# Shaping an antibody against the repressor ArsR

A tryptophan sits on a beta strand of this target site, offering a broad aromatic face among glutamates and arginines. It belongs to ArsR, the arsenic resistance operon repressor from Actinomycetes, and the binder is an antibody Fv.

Target sequence: MVREPLGEEAAAELARMFKALSDPVRLRLLSLIASYEGGEACVCDLTGPFDVSQPTISHHLKVLREAGLVGSERRGTWVYYWVLPAALAKLSALLQAGAVPAGAVPAGAGAVPAEAGA

Starting design: VH: EVQLVQSGAEVKKPGESLKISCKGSGYTFPPPWSGWVRQMPGKGLEWMGLIFLRNMKPEYSPSFQGQVTISADKSITTAYLQWSSLKASDTAMYYCARADPTALGAMKSWGQGTLVTVSS VL: DIVMTQTPLSSPVTLGQPASISCRSSQSLLFEEGINTLSWLQQRPGQPPRLLIYEASNRASGVPDRFSGSGAGTDFTLKISRVEAEDVGVYYCMQSLENPYTFGGGTKVEIK

Structure prediction before any mutation:
């Protein structure tokens, strides 16, 4: 991703994303949302896997949304969440940058990003 | 930069059909829904409805249910508002507005408006 | 339908002085813990509406910090700390808790 040093705005944006992800529950939520068929999950389905209350899960989801990592919309009484692919692409590109000086491909040996897990 | 560009002003006669459009561009993230707001001359704002862009399901204000059709194309770049039979009382400014996936429930982006005039 | 009541209907203000606009809803706008589904819009003369505040207190991008929103539940306030000439227009509150989304009747801010 990065062929040049990060600018101030880009660094601030990425730092907000990393700060939001520096919590095990939020990492698990992001992973869980991404695992749902169709790429989205109702908040009603996101509380069950965790040993915390729905208000606590809703708070974590709000943190992820405000950081730009998930999108949301309300459909009737429930809010649906999905991972924002462009946000993840920015994070992935940064993490690969220091190891690929020339002919950069989004996937290095053993880290090919051809799939979501890469 | 996010931009919503609406189709141009329309002058129509009662009974005619009309389909106006709202094309969006410049999004970092695709909008979760696209909505329509009516402003009658000298009046305030009225929500007409929206279309959820991830599942293409429209939702209408009860005041507009059966009066208009809200749709969008498959690319989710253009949303539409259409009438099968216009009335003189449909004379108004029509705005499109779209949500942002990180701002729950807010109409974050607005089009320039489409003036529809229905008269004999 | 949720009724949104704005006061005042007209707010003539001296340049540089504060303005305060109230919006009251007929029922609570709180959705999920901590989310108030209330927005403030500005419509300058001859222009489309523009989002100022979402979720009761969050400023939209590009909105000057002289605009602030506060309140929760049924009682919300938009404040302009120092009114400028460009702030002339009509301000609307809007709820997005339930269908139909509804707007307040508007508050006209003008320089006296």

Nothing here is measured in a lab: every structure is predicted and every outcome computed. Numbering is sequential along each chain. Antibody residues are marked heavy or light, and unmarked residues, like that tryptophan, W82, belong to the target. Each round starts from the best design so far, called the template, and is compared with it.

## Round 1: heavy A103M, light T37L

Heavy A103M with light T37L gives a predicted gain, and both enter the template. Light L37 rests against R74, where threonine had no steady contact, while heavy M103 only grazes R65 and S72. Nearby contacts shift too, with heavy L104 trading E73 for R65 and light I35 reaching K62. Added packing may explain the gain, but neither replacement can be credited alone.

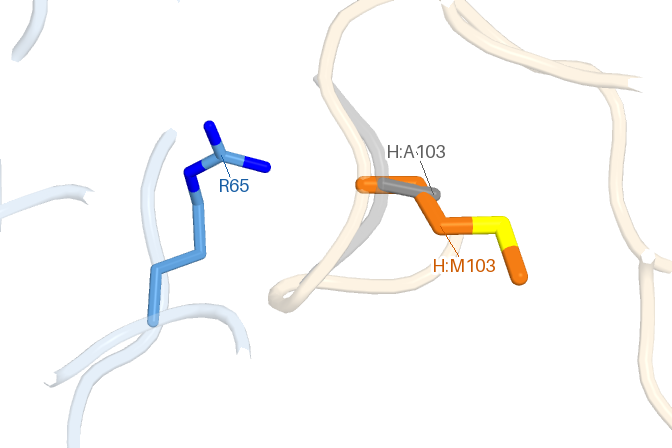
Heavy A103M near R65, with the old side chain gray, the new one orange and the target blue. Here and below, any dashes link polar atoms that lie close in one sampled model; the discussion ignores those that don't recur across predictions.

## Round 2: heavy F29Y

With heavy F29Y, predicted affinity is higher, and the tyrosine is kept. Phenylalanine lay against L84, A86 and A87. Tyrosine here covers L84 and A86, and a hydrogen bond from heavy P101 to S72 drops out. These contacts do not explain the gain.

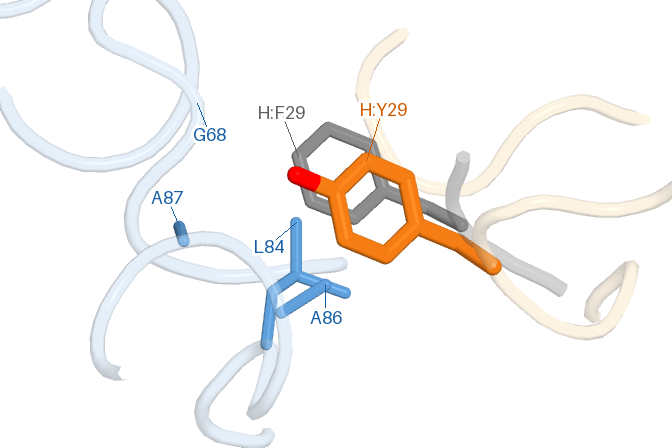
Heavy F29Y with G68, L84, A86 and A87.

## Round 3: heavy P101L, light F31W

Heavy P101L plus light F31W brings a large predicted loss. In the template, heavy P101 touches L84 and pairs backbone to backbone with S72, while light F31 lies against R74 and V79. The variant cannot be placed reliably, so crowding by the larger side chains is only a guess.

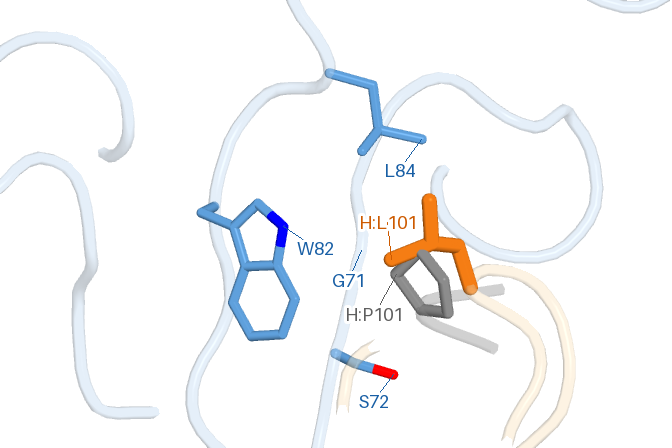
Heavy P101L with G71, S72, W82 and L84.

## Round 4: heavy W33S, heavy F52R

The variant with heavy W33S and heavy F52R outperforms the template in silico and replaces it. Heavy R52 keeps phenylalanine's packing against E73 and R75, adding a salt bridge to E73 and a hydrogen bond to the R74 backbone. These plausibly outweigh repulsion from R75. Heavy position 33 only brushes E73 before and after, though its replacement may contribute.

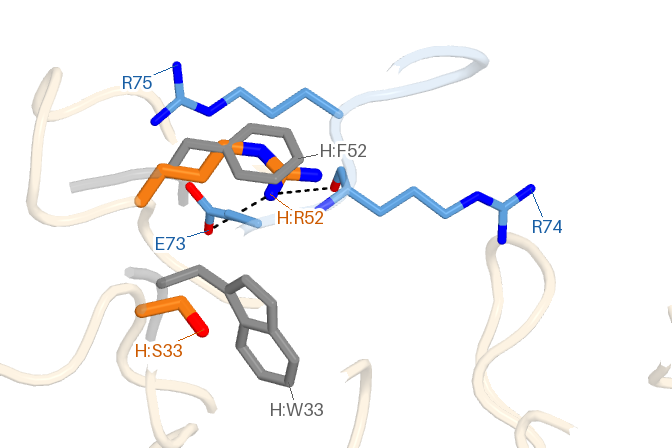
Heavy F52R and heavy W33S with E73, R74 and R75.

## Round 5: heavy R54L

Heavy R54L makes predicted affinity far lower. The arginine forms a salt bridge with E40 and lies against W82, and with leucine no dependable binding mode emerges. This single replacement suggests that arginine's charge and reach matter, despite the nearby positive R75.

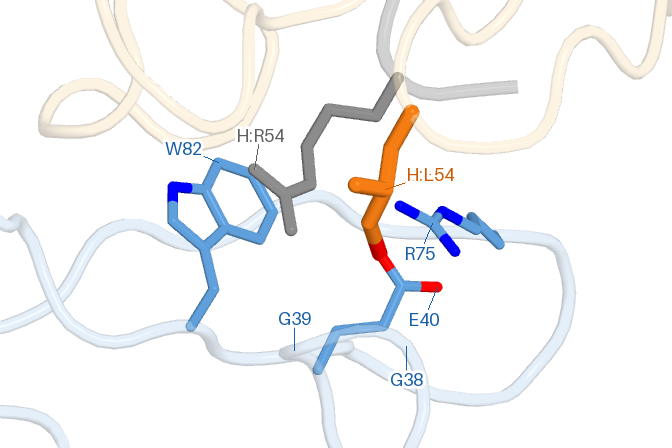
Heavy R54L with E40, R75 and W82.

## Round 6: heavy M103W, light E32Q

Heavy M103W with light E32Q underperforms in silico. Before and after, the heavy position merely skims R65 and the light position S58, so the contacts leave the loss unexplained.

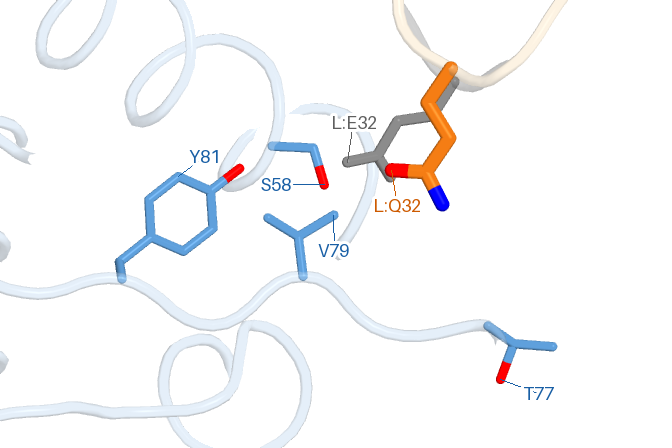
Light E32Q with S58, T77, V79 and Y81.

## Round 7: heavy R52F, light I35D

Combining heavy R52F and light I35D yields a predicted loss. Light D35 stays against K62 and gains salt bridges with K62 and R65. However, heavy F52 cannot form arginine's bonds to E73 and R74, and heavy L104 leaves R65. The new charge pairs apparently fail to compensate.

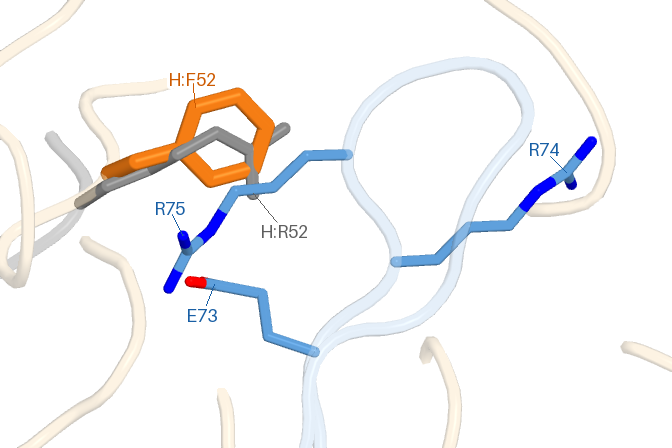
Heavy R52F with E73, R74 and R75.

## Round 8: heavy R52F, heavy L104I

When heavy R52F comes with heavy L104I, predicted affinity is lower. Isoleucine meets R65 as leucine did, but arginine's bonds to E73 and R74 vanish again. Heavy Y29 also loses L84 and A86, while heavy S33 gains a backbone hydrogen bond to E73. The missing arginine, shared with round 7, is the likeliest cause.

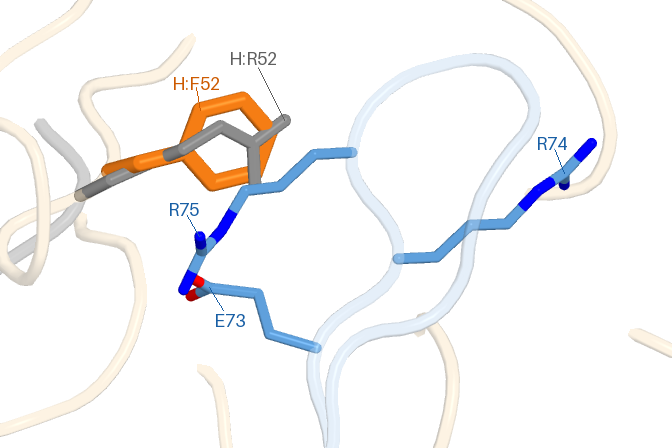
Heavy R52F beside E73, R74 and R75.

## Round 9: heavy Y29F, heavy R54N

Heavy Y29F and heavy R54N together produce a large predicted loss. No trustworthy complex results, but asparagine, short and neutral, cannot reproduce the salt bridge to E40. Rounds 2 and 5 suggest that both replacements carry a cost.

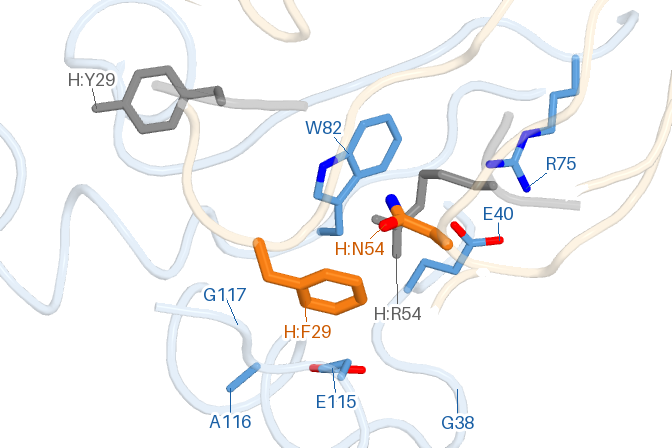
Heavy R54N and heavy Y29F, with target residues including E40, R75 and W82.

## Round 10: heavy P101T, light L97Q

Paired with light L97Q, heavy P101T underperforms in silico. Light Q97 keeps its backbone hydrogen bond to R74 and adds a side-chain one. Heavy T101 retains S72 and L84 but loses W82. Proline's fit against the tryptophan, or its rigidity, may be worth more than the added bond.

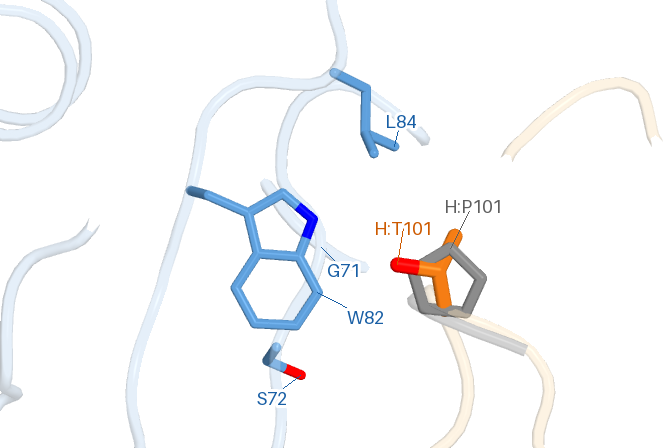
Heavy P101T with G71, S72, W82 and L84.

## Round 11: heavy P101R, heavy L104T

After heavy P101R and heavy L104T, predicted affinity is much lower. The template sets heavy P101 against W82 and L84, and heavy L104 against R65. A long charged side chain and a small polar one may suit those spots poorly, but the variant's placement is too uncertain to tell.

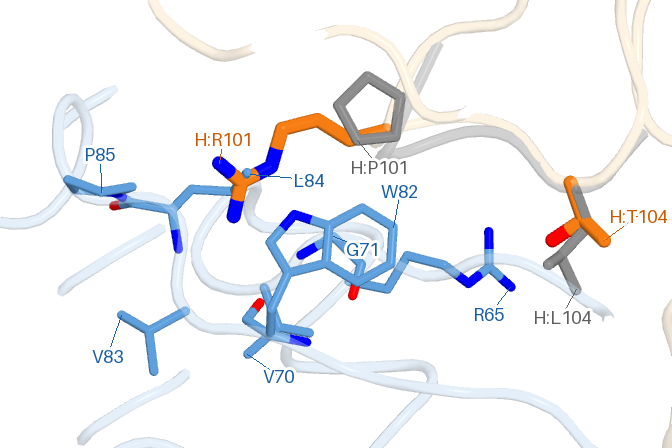
Heavy P101R and heavy L104T laid onto the template's pose, near R65, W82 and L84.

## Round 12: heavy S33R, light E33L

Heavy S33R alongside light E33L leads to a predicted loss. Heavy R33 gains a salt bridge with E73, but heavy P32 loses its packing there. Light L33 touches S58, H59 and K62 without glutamate's hydrogen bond to H59. Since E73 already pairs with heavy R52, another arginine may simply crowd it.

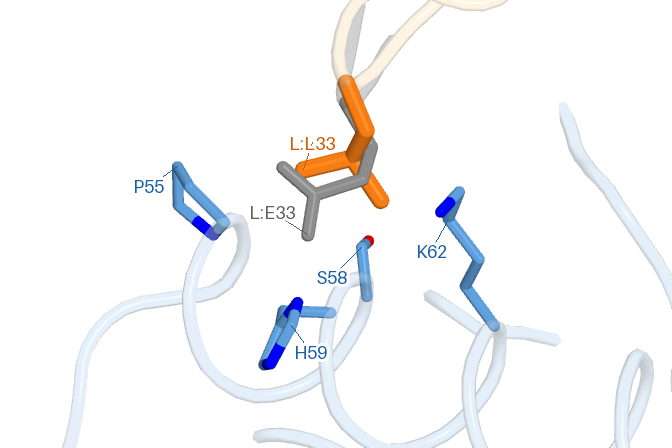
Light E33L with P55, S58, H59 and K62.

## Round 13: heavy R52K, light F31Y

Heavy R52K with light F31Y underperforms by a wide margin in silico. Lysine keeps the bond to the R74 backbone but loses the E73 salt bridge and the R75 packing. Light Y31 retains its packing and bonds to the T77 backbone, while contacts elsewhere shift both ways. Arginine's broad, forked tip may matter beyond its charge, though the tyrosine could share the blame.

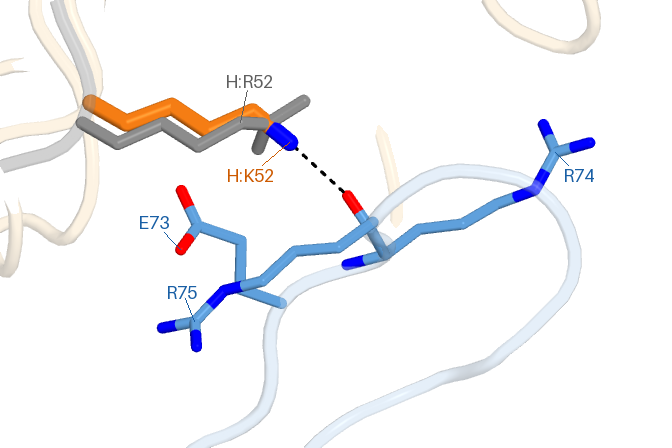
Heavy R52K with E73, R74 and R75.

## Round 14: heavy Y29W, heavy P101M

For heavy Y29W with heavy P101M, the predicted loss is large. Heavy W29 keeps L84 but leaves A86 and A87 for W82 and P85. Heavy M101 holds S72 and L84 yet loses W82. The extra bulk seems to disturb how these positions share the nonpolar patch.

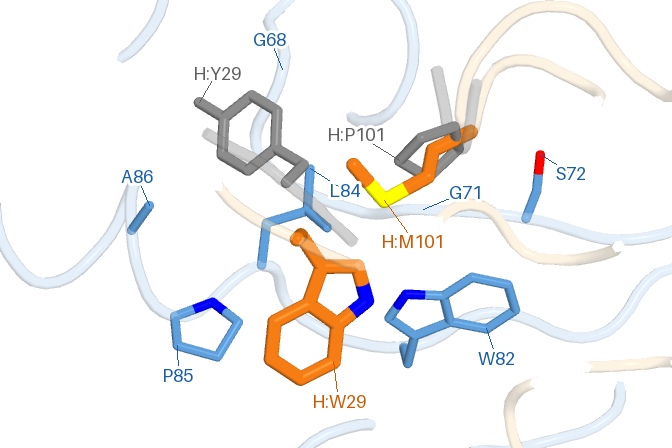
Heavy P101M and heavy Y29W with S72, W82, L84, P85 and A86.

## Round 15: light E33I

Light E33I leaves predicted affinity essentially unchanged, and the template stands. Glutamate hydrogen-bonds to H59 and lies against H59 and K62, whereas isoleucine makes no lasting contact. Those interactions apparently add little, perhaps because water competes for the same polar groups.

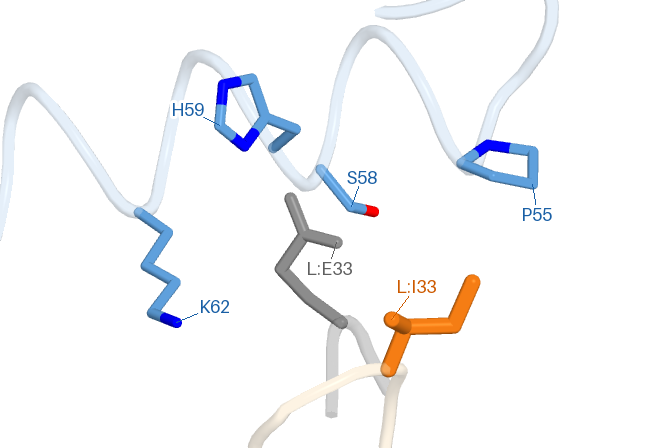
Light E33I with P55, S58, H59 and K62.

## Round 16: heavy S33N, heavy L104Q

With heavy S33N and heavy L104Q, predicted affinity is far lower. Heavy S33 hardly meets E73, heavy L104 leans on R65, and the variant has no convincing pose. As in round 11, a polar side chain in place of that leucine is a suspect, though it is never tested alone.

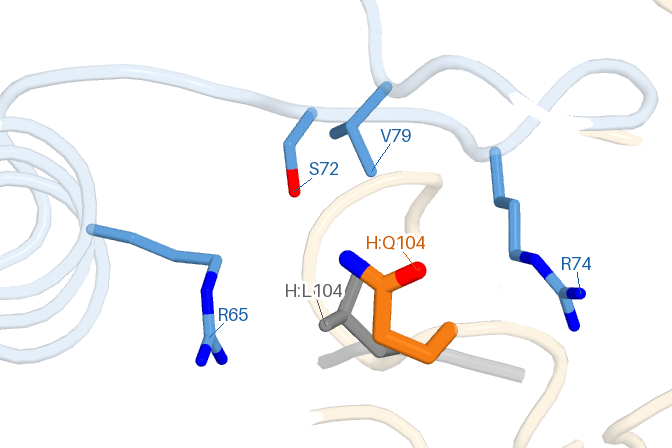
Heavy L104Q laid onto the template's pose, with R65, S72, R74 and V79.

## Round 17: heavy Y29M, light E33Y

Heavy Y29M plus light E33Y gives a predicted loss. Heavy M29 keeps L84 but loses A86 and A87, and light Y33 exchanges H59 and K62 for S58. Given the tolerance seen in round 15, losing the ring at heavy 29 is the more likely cause.

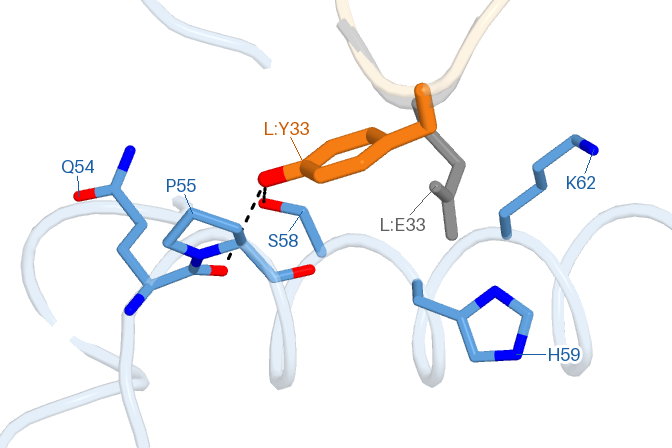
Light E33Y with Q54, P55, S58, H59 and K62.

## What this target wants

The best design is the template from round 4, carrying heavy F29Y, W33S, F52R and A103M, and light T37L. It far outperforms the start in silico, although its predicted interface is only moderately confident.

Final design: VH: EVQLVQSGAEVKKPGESLKISCKGSGYTYPPPSSGWVRQMPGKGLEWMGLIRLRNMKPEYSPSFQGQVTISADKSITTAYLQWSSLKASDTAMYYCARADPTMLGAMKSWGQGTLVTVSS VL: DIVMTQTPLSSPVTLGQPASISCRSSQSLLFEEGINLLSWLQQRPGQPPRLLIYEASNRASGVPDRFSGSGAGTDFTLKISRVEAEDVGVYYCMQSLENPYTFGGGTKVEIK

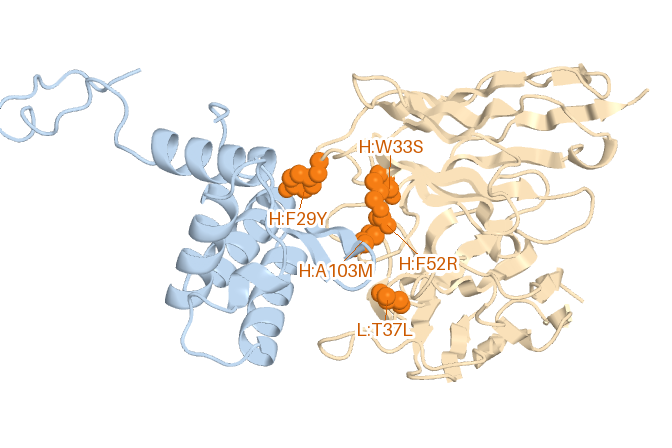
The final complex, with the target pale blue, the binder pale orange and side chains that differ from the start as orange spheres.

The predictions favor arginine at heavy 54, paired with E40 and lying against W82, and at heavy 52, engaging E73 and the R74 backbone. On the nonpolar patch they favor tyrosine at heavy 29, across L84, A86 and A87, and compact proline at heavy 101, against W82 and L84. Leucine at heavy 104 beside R65 and phenylalanine at light 31 over R74 and V79 appear to add support, while light 33 can give up its contacts.

The predictions discourage replacing either arginine, adding bulk at heavy 29, heavy 101 or light 31, and making heavy 104 polar. Only heavy 29, heavy 54 and light 33 are ever varied alone, so advice on other positions is more tentative. An added salt bridge or hydrogen bond does not ensure a predicted gain when established contacts are lost along the way.